Q: What is the target?

A: It is a bacterial DNA-binding transcriptional regulator of the ArsR family. The site is mostly helical, a hydrophobic surface edged with charged side chains.

Q: The target sequence is: MPRSGKTASPDQVPTLLDDVFPALANPVRRRILQLLLQGPQSVNALAAHFDMARPSVSEHLKVLRDSGLVTERKVGRERHYSLCQEPLREISDWLHPYEAYWRERLRLLHDTVLEEQEADEQGR

The starting design, a 64-residue minibinder, is: MTKEQLRFIIILALAAIASGELSKEDRIELIEAIIELMDLMEEDSDYESEEHQELAERILKIIQ

Modelled complex:
């Protein structure tokens, strides 16, 4: 038999999308990305938006950098972060073929959740 | 915002829904906003219009 069951590929080379989705699971990291949509920002500027220690924000930025979503550039003694444009394009290309699927799934979910909410309010 | 940025915002919103952190009411509002943005993007290719930007900002406000 072919070796399909025991093929432990020596490594799985992560795709950008395999790295991106885990990085997006955390709300702090999603908020950092939202802020960077407005343009490059220093660590200090980003940290001002959060009620957490600056080293914690820096740890999130490291995860985002390692996932390929942001780049850093040293300006003086500070690091400035920007969204990487190529990952945005790759994410867009990944999403585009599934947009009709997601639209339909979201409509079904919306109707189901709304029906449940209305029934609850009526005491049923 | 560009087309790619609008799609990225949709991905952020889908991730927020999947994480389970949103209240039922925020989820309903978010799903409505995502569908409106997707419909607008299909109907109107001027992705940098104020209408596109306002929907994108509405989504971002819900998930921040």
């Amino acid at each position: 038999m072919p070796r399909s069951g025991k093929t432990a590929s020596p490594d799985q080379v992560p795709t950008l999308l395999d790295d991106v989705f885990p990085a997006l699971a955390n709300p702090v990291r999603r908020r950092i990305l939202q802020l960077l949509l407005q343009g490059p920002q220093s660590v200090n500027a980003l940290a001002a938006h959060f009620d957490m220690a600056r080293p914690s924000v820096s740890e999130h930025l490291k995860v985002l950098r390692d996932s390929g979503l942001v780049t850093e550039r040293k300006v003086g003694r500070e690091r400035h972060y920007s969204l990487c444009q190529e990952p945005l394009r790759e994410i867009s290309d990944w999403l585009h073929p599934y947009e009709a699927y997601w639209r339909e799934r979201l409509r079904l979910l919306h109707d189901t959740v709304l029906e449940e909410q209305e029934a609850d309010e009526q005491g049923r | 915002m560009t087309k790619e940025q609008l799609r990225f915002i949709i991905i952020l919103a889908l991730a927020a829904i999947a994480s389970g952190e949103l209240s039922k009411e925020d989820r309903i509002e978010l799903i409505e906003a995502i569908i409106e943005l997707m419909d607008l993007m299909e109907e109107d290719s001027d992705y940098e219009s104020e209408e596109h930007q306002e929907l994108a900002e509405r989504i971002l406000k819900i998930i921040q």

How do they meet?

A: Binder helix 1 lies against target L33, L37, I91 and L95, helix 2 follows the target from R103 to D120, and helix 3 reaches target Q34. All structures and binding changes here are computed predictions, unconfirmed by measurement. Each design is made from, and compared with, the best so far, called the template.

Q: In helix 1, binder R7 hydrogen-bonds to target S92 and H96, touches L95 and pairs with E99. In helix 2, K24 meets target V113 and D120. Does R7→K/K24→E compromise binding?

A: Yes, predicted binding weakens. K7 keeps the salt bridge but loses the hydrogen bonds, while E24 gives up a salt bridge to target D120 and sits near the like-charged E116. Either mutation could be responsible.

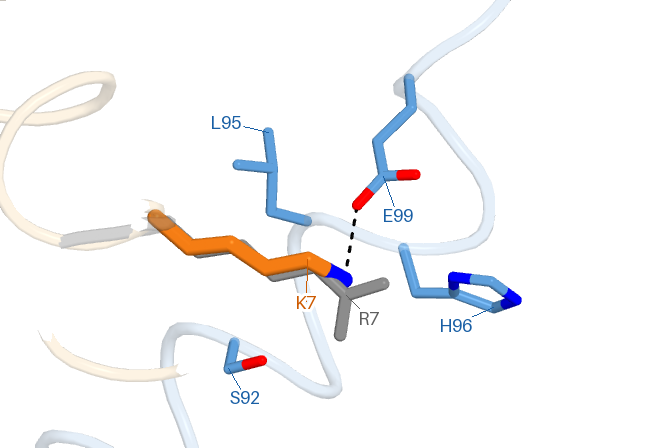
R7→K beside target S92, L95, H96 and E99, with the old side chain gray, the new one orange and target residues blue. Only one of the repeated predictions is pictured each time, with dashes for its possible hydrogen bonds; only those that persist from model to model count as bonds in the text.

Q: Binder F8, in helix 1, nestles among target L33, L69, L88 and I91. Would F8→V bind any differently?

A: Yes, more weakly in the model. Valine reaches only target L88, and neighboring binder residues lose contacts with S92 and L95. It is probably too short for this hydrophobic pocket.

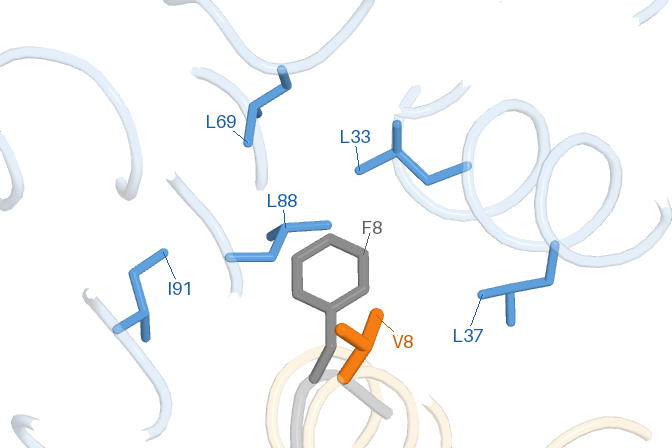
F8→V among target L33, L69, L88 and I91.

Q: At that same pocket, is F8→K predicted to be the better binder?

A: No, far worse. No reliable bound arrangement emerges, plausibly because burying a charge among hydrocarbon side chains is costly.

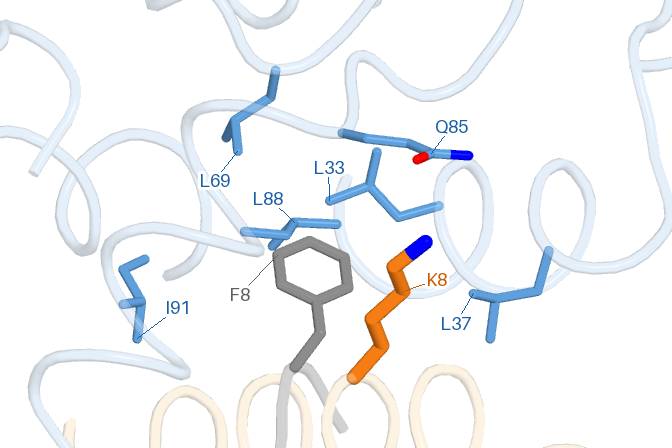
F8→K among target L33, L69, L88 and I91.

Q: On helix 2, binder I35 rests on target L106 and R107, and D39 pairs with target R103. Which direction does binding move with I35→F/D39→V?

A: Sharply downward in the prediction, with a placement too uncertain to read contacts from. Crowding by the ring, loss of the salt bridge, or both could contribute.

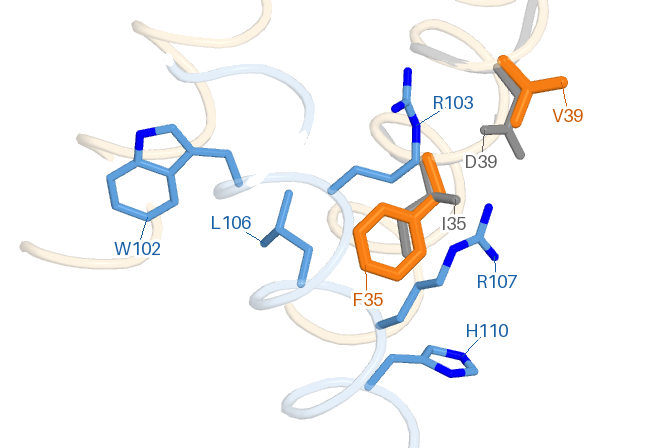
I35→F/D39→V laid onto the template's pose, near target R103, L106 and R107.

Q: Binder E21, in a loop, touches target P27 and forms a salt bridge with R30. Does E21→Y compromise binding?

A: Yes, the predicted loss is large. Tyrosine only grazes target R30, suggesting that the charge pair is an important anchor.

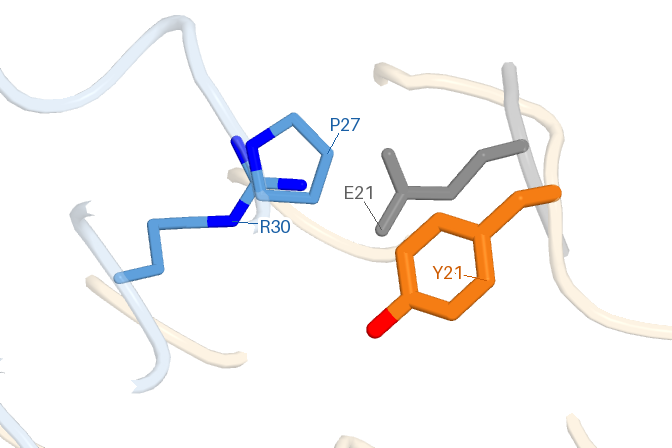
E21→Y beside target P27 and R30.

Q: Would I35→A, at the binder's contact with target L106 and R107, change binding?

A: Yes, it is expected to weaken. Alanine makes no lasting contact, and helix 1 also loses contacts with target W94 and L95. The bulk of isoleucine seems to help seat the binder.

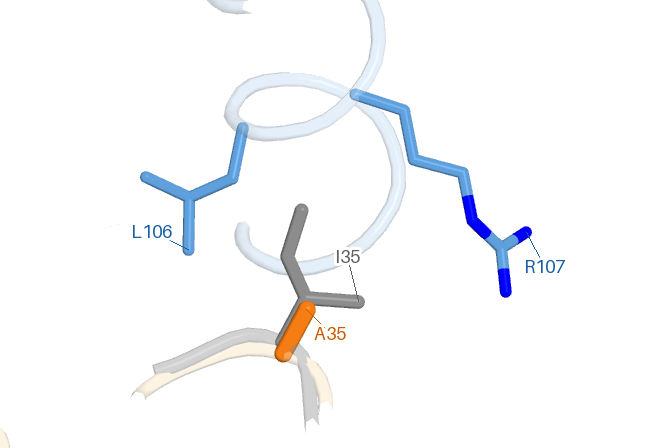
I35→A beside target L106 and R107.

Q: In helix 2, binder R27 just brushes target V113, while D39 pairs with target R103. Is R27→L/D39→E the better binder?

A: Yes, it is predicted better and becomes the template. L27 settles against target V113, whereas E39 hardly reaches R103, and binder F8 and M38 lose touch with target L69 and E99, respectively. The new hydrophobic contact is a plausible cause, but neither mutation is tested alone.

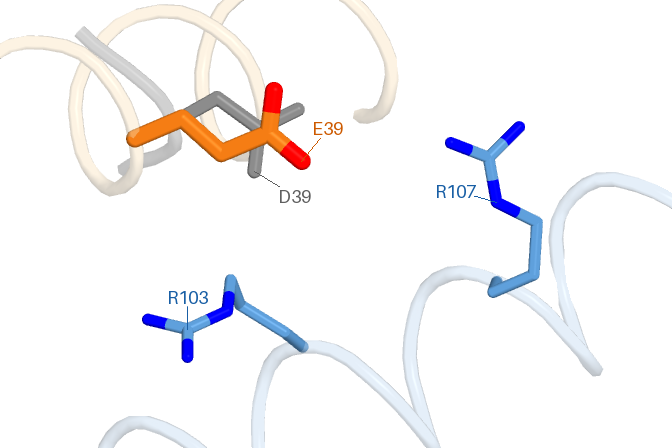
D39→E beside target R103 and R107.

Q: Binder I17, in helix 1, skims target L106 and L109, and I35 still meets L106 and R107. Which way does binding move with I17→G/I35→T?

A: Downward, as computed. G17 has no stable contact and T35 only grazes target L106, though helix 1 gains contacts elsewhere. Lost bulk at 35 would fit the alanine result, and glycine may also loosen its helix.

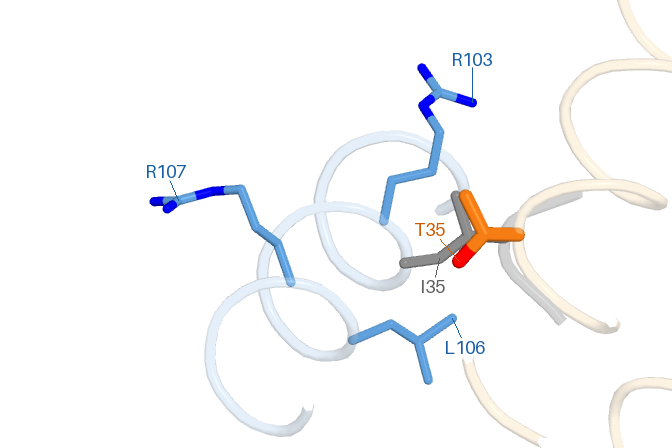
I35→T beside target R103, L106 and R107.

Q: In helix 1, binder I9 contacts target L37, and A15 contacts target L24. Does I9→V/A15→D compromise binding?

A: Yes, modelled binding falls. V9 scarcely reaches L37. D15 forms a salt bridge with target R30, but binder E21 loses its own, so the new pair may merely displace a useful one.

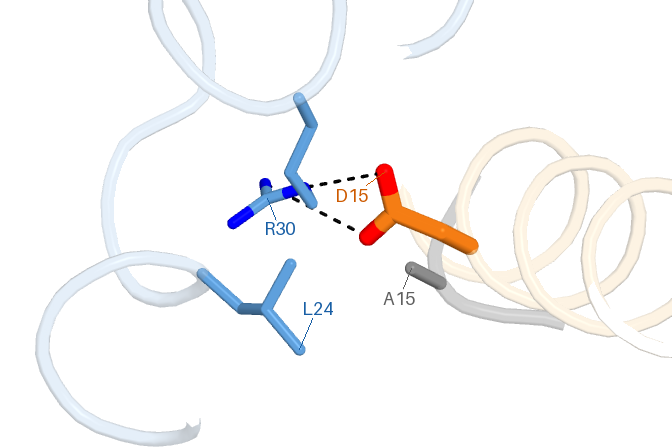
A15→D beside target L24 and R30.

Q: Binder Q5, early in helix 1, also leans on target L37. Would Q5→E bind any differently?

A: No, the prediction is essentially unchanged, and the template stays. The similarly shaped glutamate keeps that contact, so charge appears to matter little here.

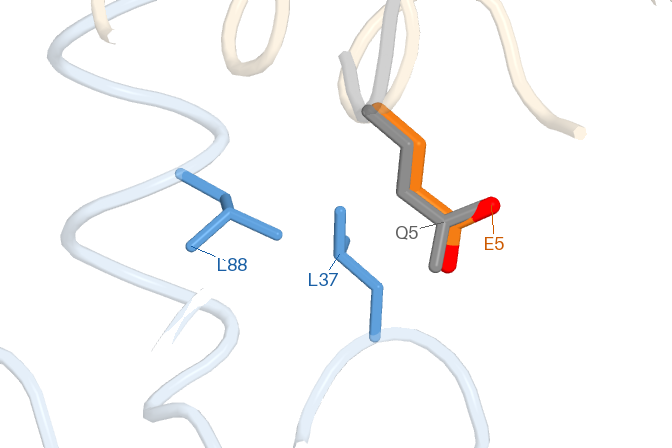
Q5→E beside target L37 and L88.

Q: Binder R7 bonds to target S92, H96 and E99, and F8 sits against L33, L88 and I91. Is R7→L/F8→E predicted to be better?

A: No, far worse, with no dependable bound structure. Leucine cannot make those polar bonds, and glutamate, like lysine before it, would put a charge in the hydrophobic pocket. Their effects cannot be separated.

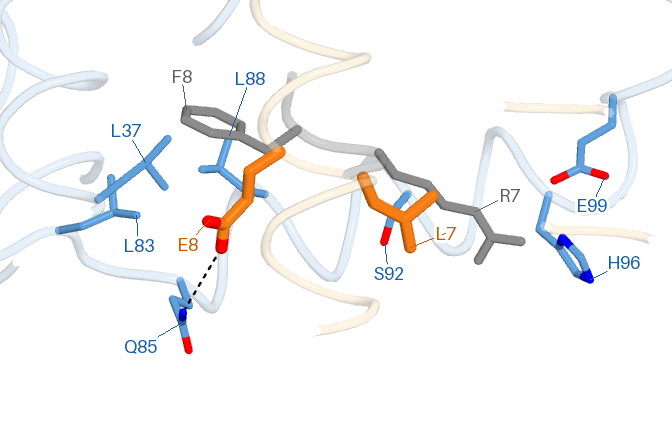
R7→L/F8→E near target L37, L88, S92, H96 and E99.

Q: Which direction does binding move with F8→Y, in that same pocket?

A: Downward in the model. Tyrosine keeps the ring's contacts and adds target L37 and L83, so contacts do not explain the loss. Burying its hydroxyl may carry a cost.

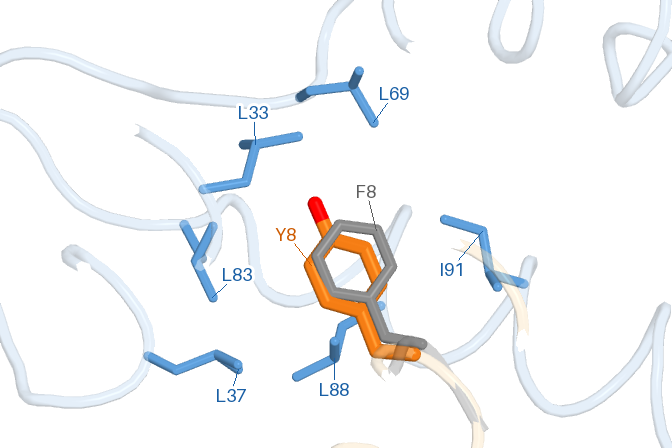
F8→Y among target L33, L37, L83, L88 and I91.

Q: Binder L14, in helix 1, lies against target W102 and L106. Does L14→T compromise binding?

A: No, it is predicted to match the template, which is kept. Threonine makes no persistent contact, but others shift, with binder L12 gaining target L33 and I11 losing target W94. The gains may offset the losses.

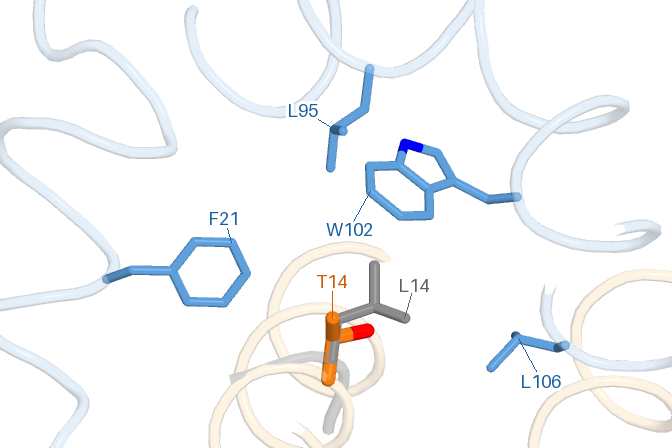
L14→T near target F21, L95, W102 and L106.

Q: Binder S19, late in helix 1, lightly touches target R30, and R7 holds its bonds to S92, H96 and E99. Would R7→H/S19→M bind any differently?

A: Yes, more strongly by prediction, making it the new template. H7 hydrogen-bonds to target S92 and E99 and stays on L95, while M19 reaches target A25. The rearranged polar bonds, the added nonpolar contact, or both may help.

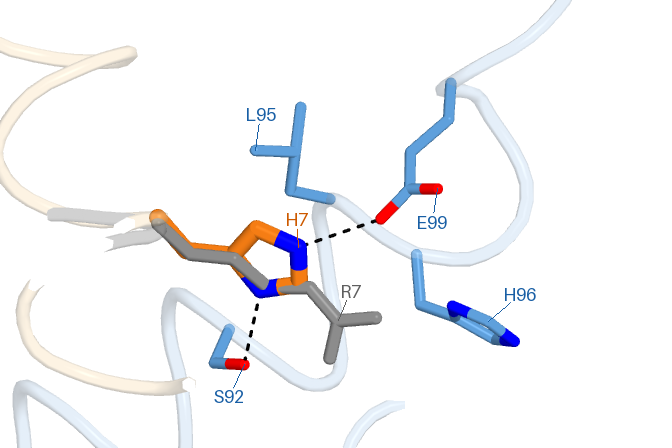
R7→H beside target S92, L95, H96 and E99.

Q: Binder K3, in helix 1, grazes target S92 and H96, and I31, in helix 2, contacts target L106, L109 and H110. Is K3→G/I31→L the better binder?

A: No, it is predicted comparable and is not carried forward. L31 keeps the same partners, and G3 has no regular one. A marginal contact and a conservative swap apparently matter little together.

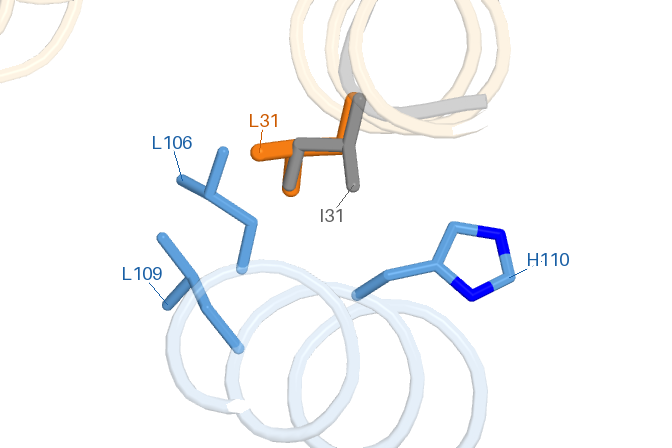
I31→L beside target L106, L109 and H110.

Q: Binder A15 now only brushes target L24 and R30. Which way does binding move with A15→F?

A: Upward in the prediction, and this design becomes the template. The ring lies against target F21, L24, A25 and R30, probably covering a largely nonpolar patch that alanine is too small to fill.

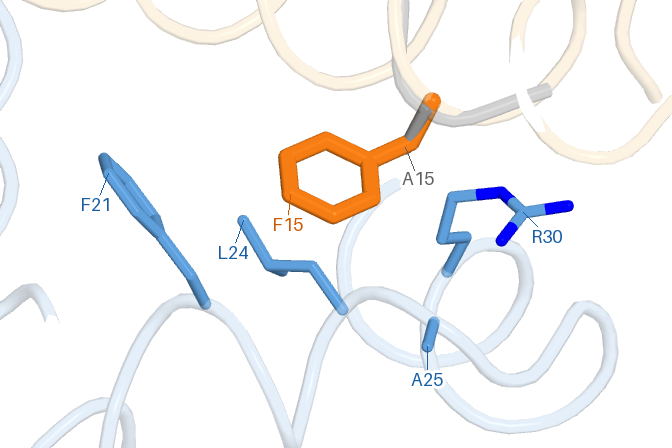
A15→F among target F21, L24, A25 and R30.

Q: The binder's C-terminal Q64 rests on target R31. Does Q64→S compromise binding?

A: No, computed binding is about level, so the template stands. Serine only skims target R31 and Q34, suggesting that this end contributes little.

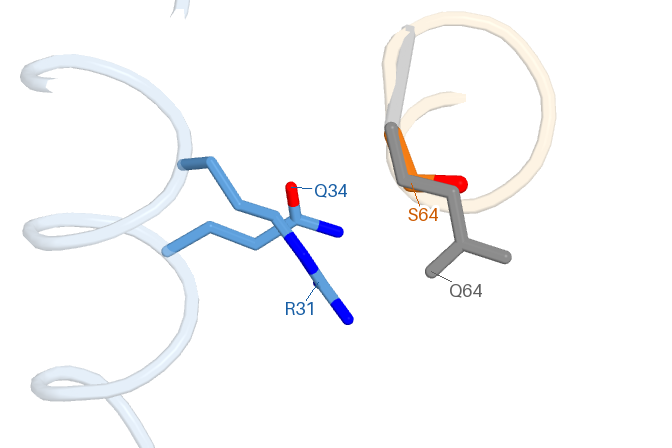
Q64→S beside target R31 and Q34.

Q: Binder F15 covers target F21, L24, A25 and R30, and I35 sits on L106 and R107. Would F15→D/I35→W bind any differently?

A: Yes, far more weakly in the model. D15 retains only target L24, and W35 leaves L106 for R107 and H110. Binder H7 also loses its hydrogen bond to target E99, which now lies near the like-charged binder E42. Both helices seem disturbed, and neither mutation can be singled out.

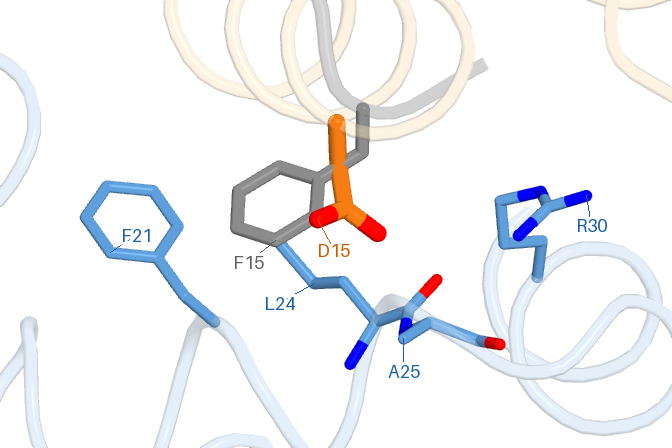
F15→D among target F21, L24, A25 and R30.

Q: Which design is best overall?

A: The one carrying R7→H/A15→F/S19→M/R27→L/D39→E, which is predicted to bind far better than the start and has a confidently modelled interface. Its sequence is: MTKEQLHFIIILALFAIAMGELSKEDLIELIEAIIELMELMEEDSDYESEEHQELAERILKIIQ

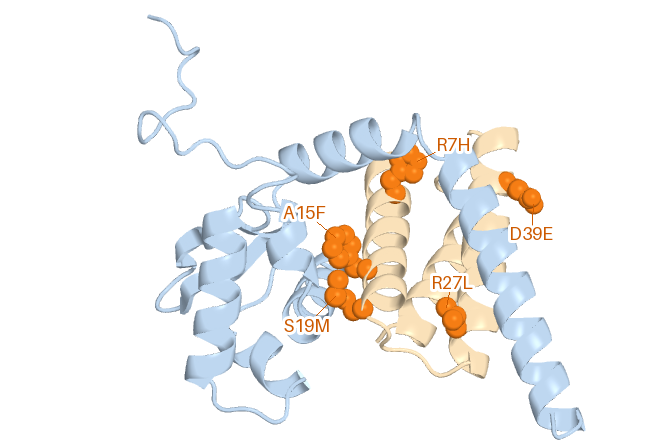
The whole final complex, with the target pale blue, the binder pale orange and side chains that differ from the start as orange spheres.

Q: What does this target want from a binder?

A: The predictions favor a hydrophobic face spanning two helices. On helix 1, that means phenylalanine at 8, in the pocket of target L33, L69, L88 and I91, and phenylalanine at 15, over target F21, L24 and A25. Between them, binder I11 meets target W94 and L95, though it is never varied. On helix 2, they favor isoleucine at 35 against target L106 and R107, with isoleucine or leucine at 31. Binder M19 and L27 extend this face to target A25 and V113, but each arrives with a second mutation.

Around that face, they favor complementary polar groups, most clearly binder E21 against target R30. The final model also pairs binder H7 with target S92 and E99, K24 with target E116 and D120, and E39 and E42 with target R107 and R103, although their separate contributions are unknown. Binder positions 3, 5, 14 and 64 tolerate the mutations tried.

The predictions argue against a small, charged or hydroxyl-bearing residue at 8, against trading the acid at 21 for tyrosine, and against shrinking 35. Aromatics at 35 and aspartate at 15 also look unfavorable, though that evidence comes only from paired mutations.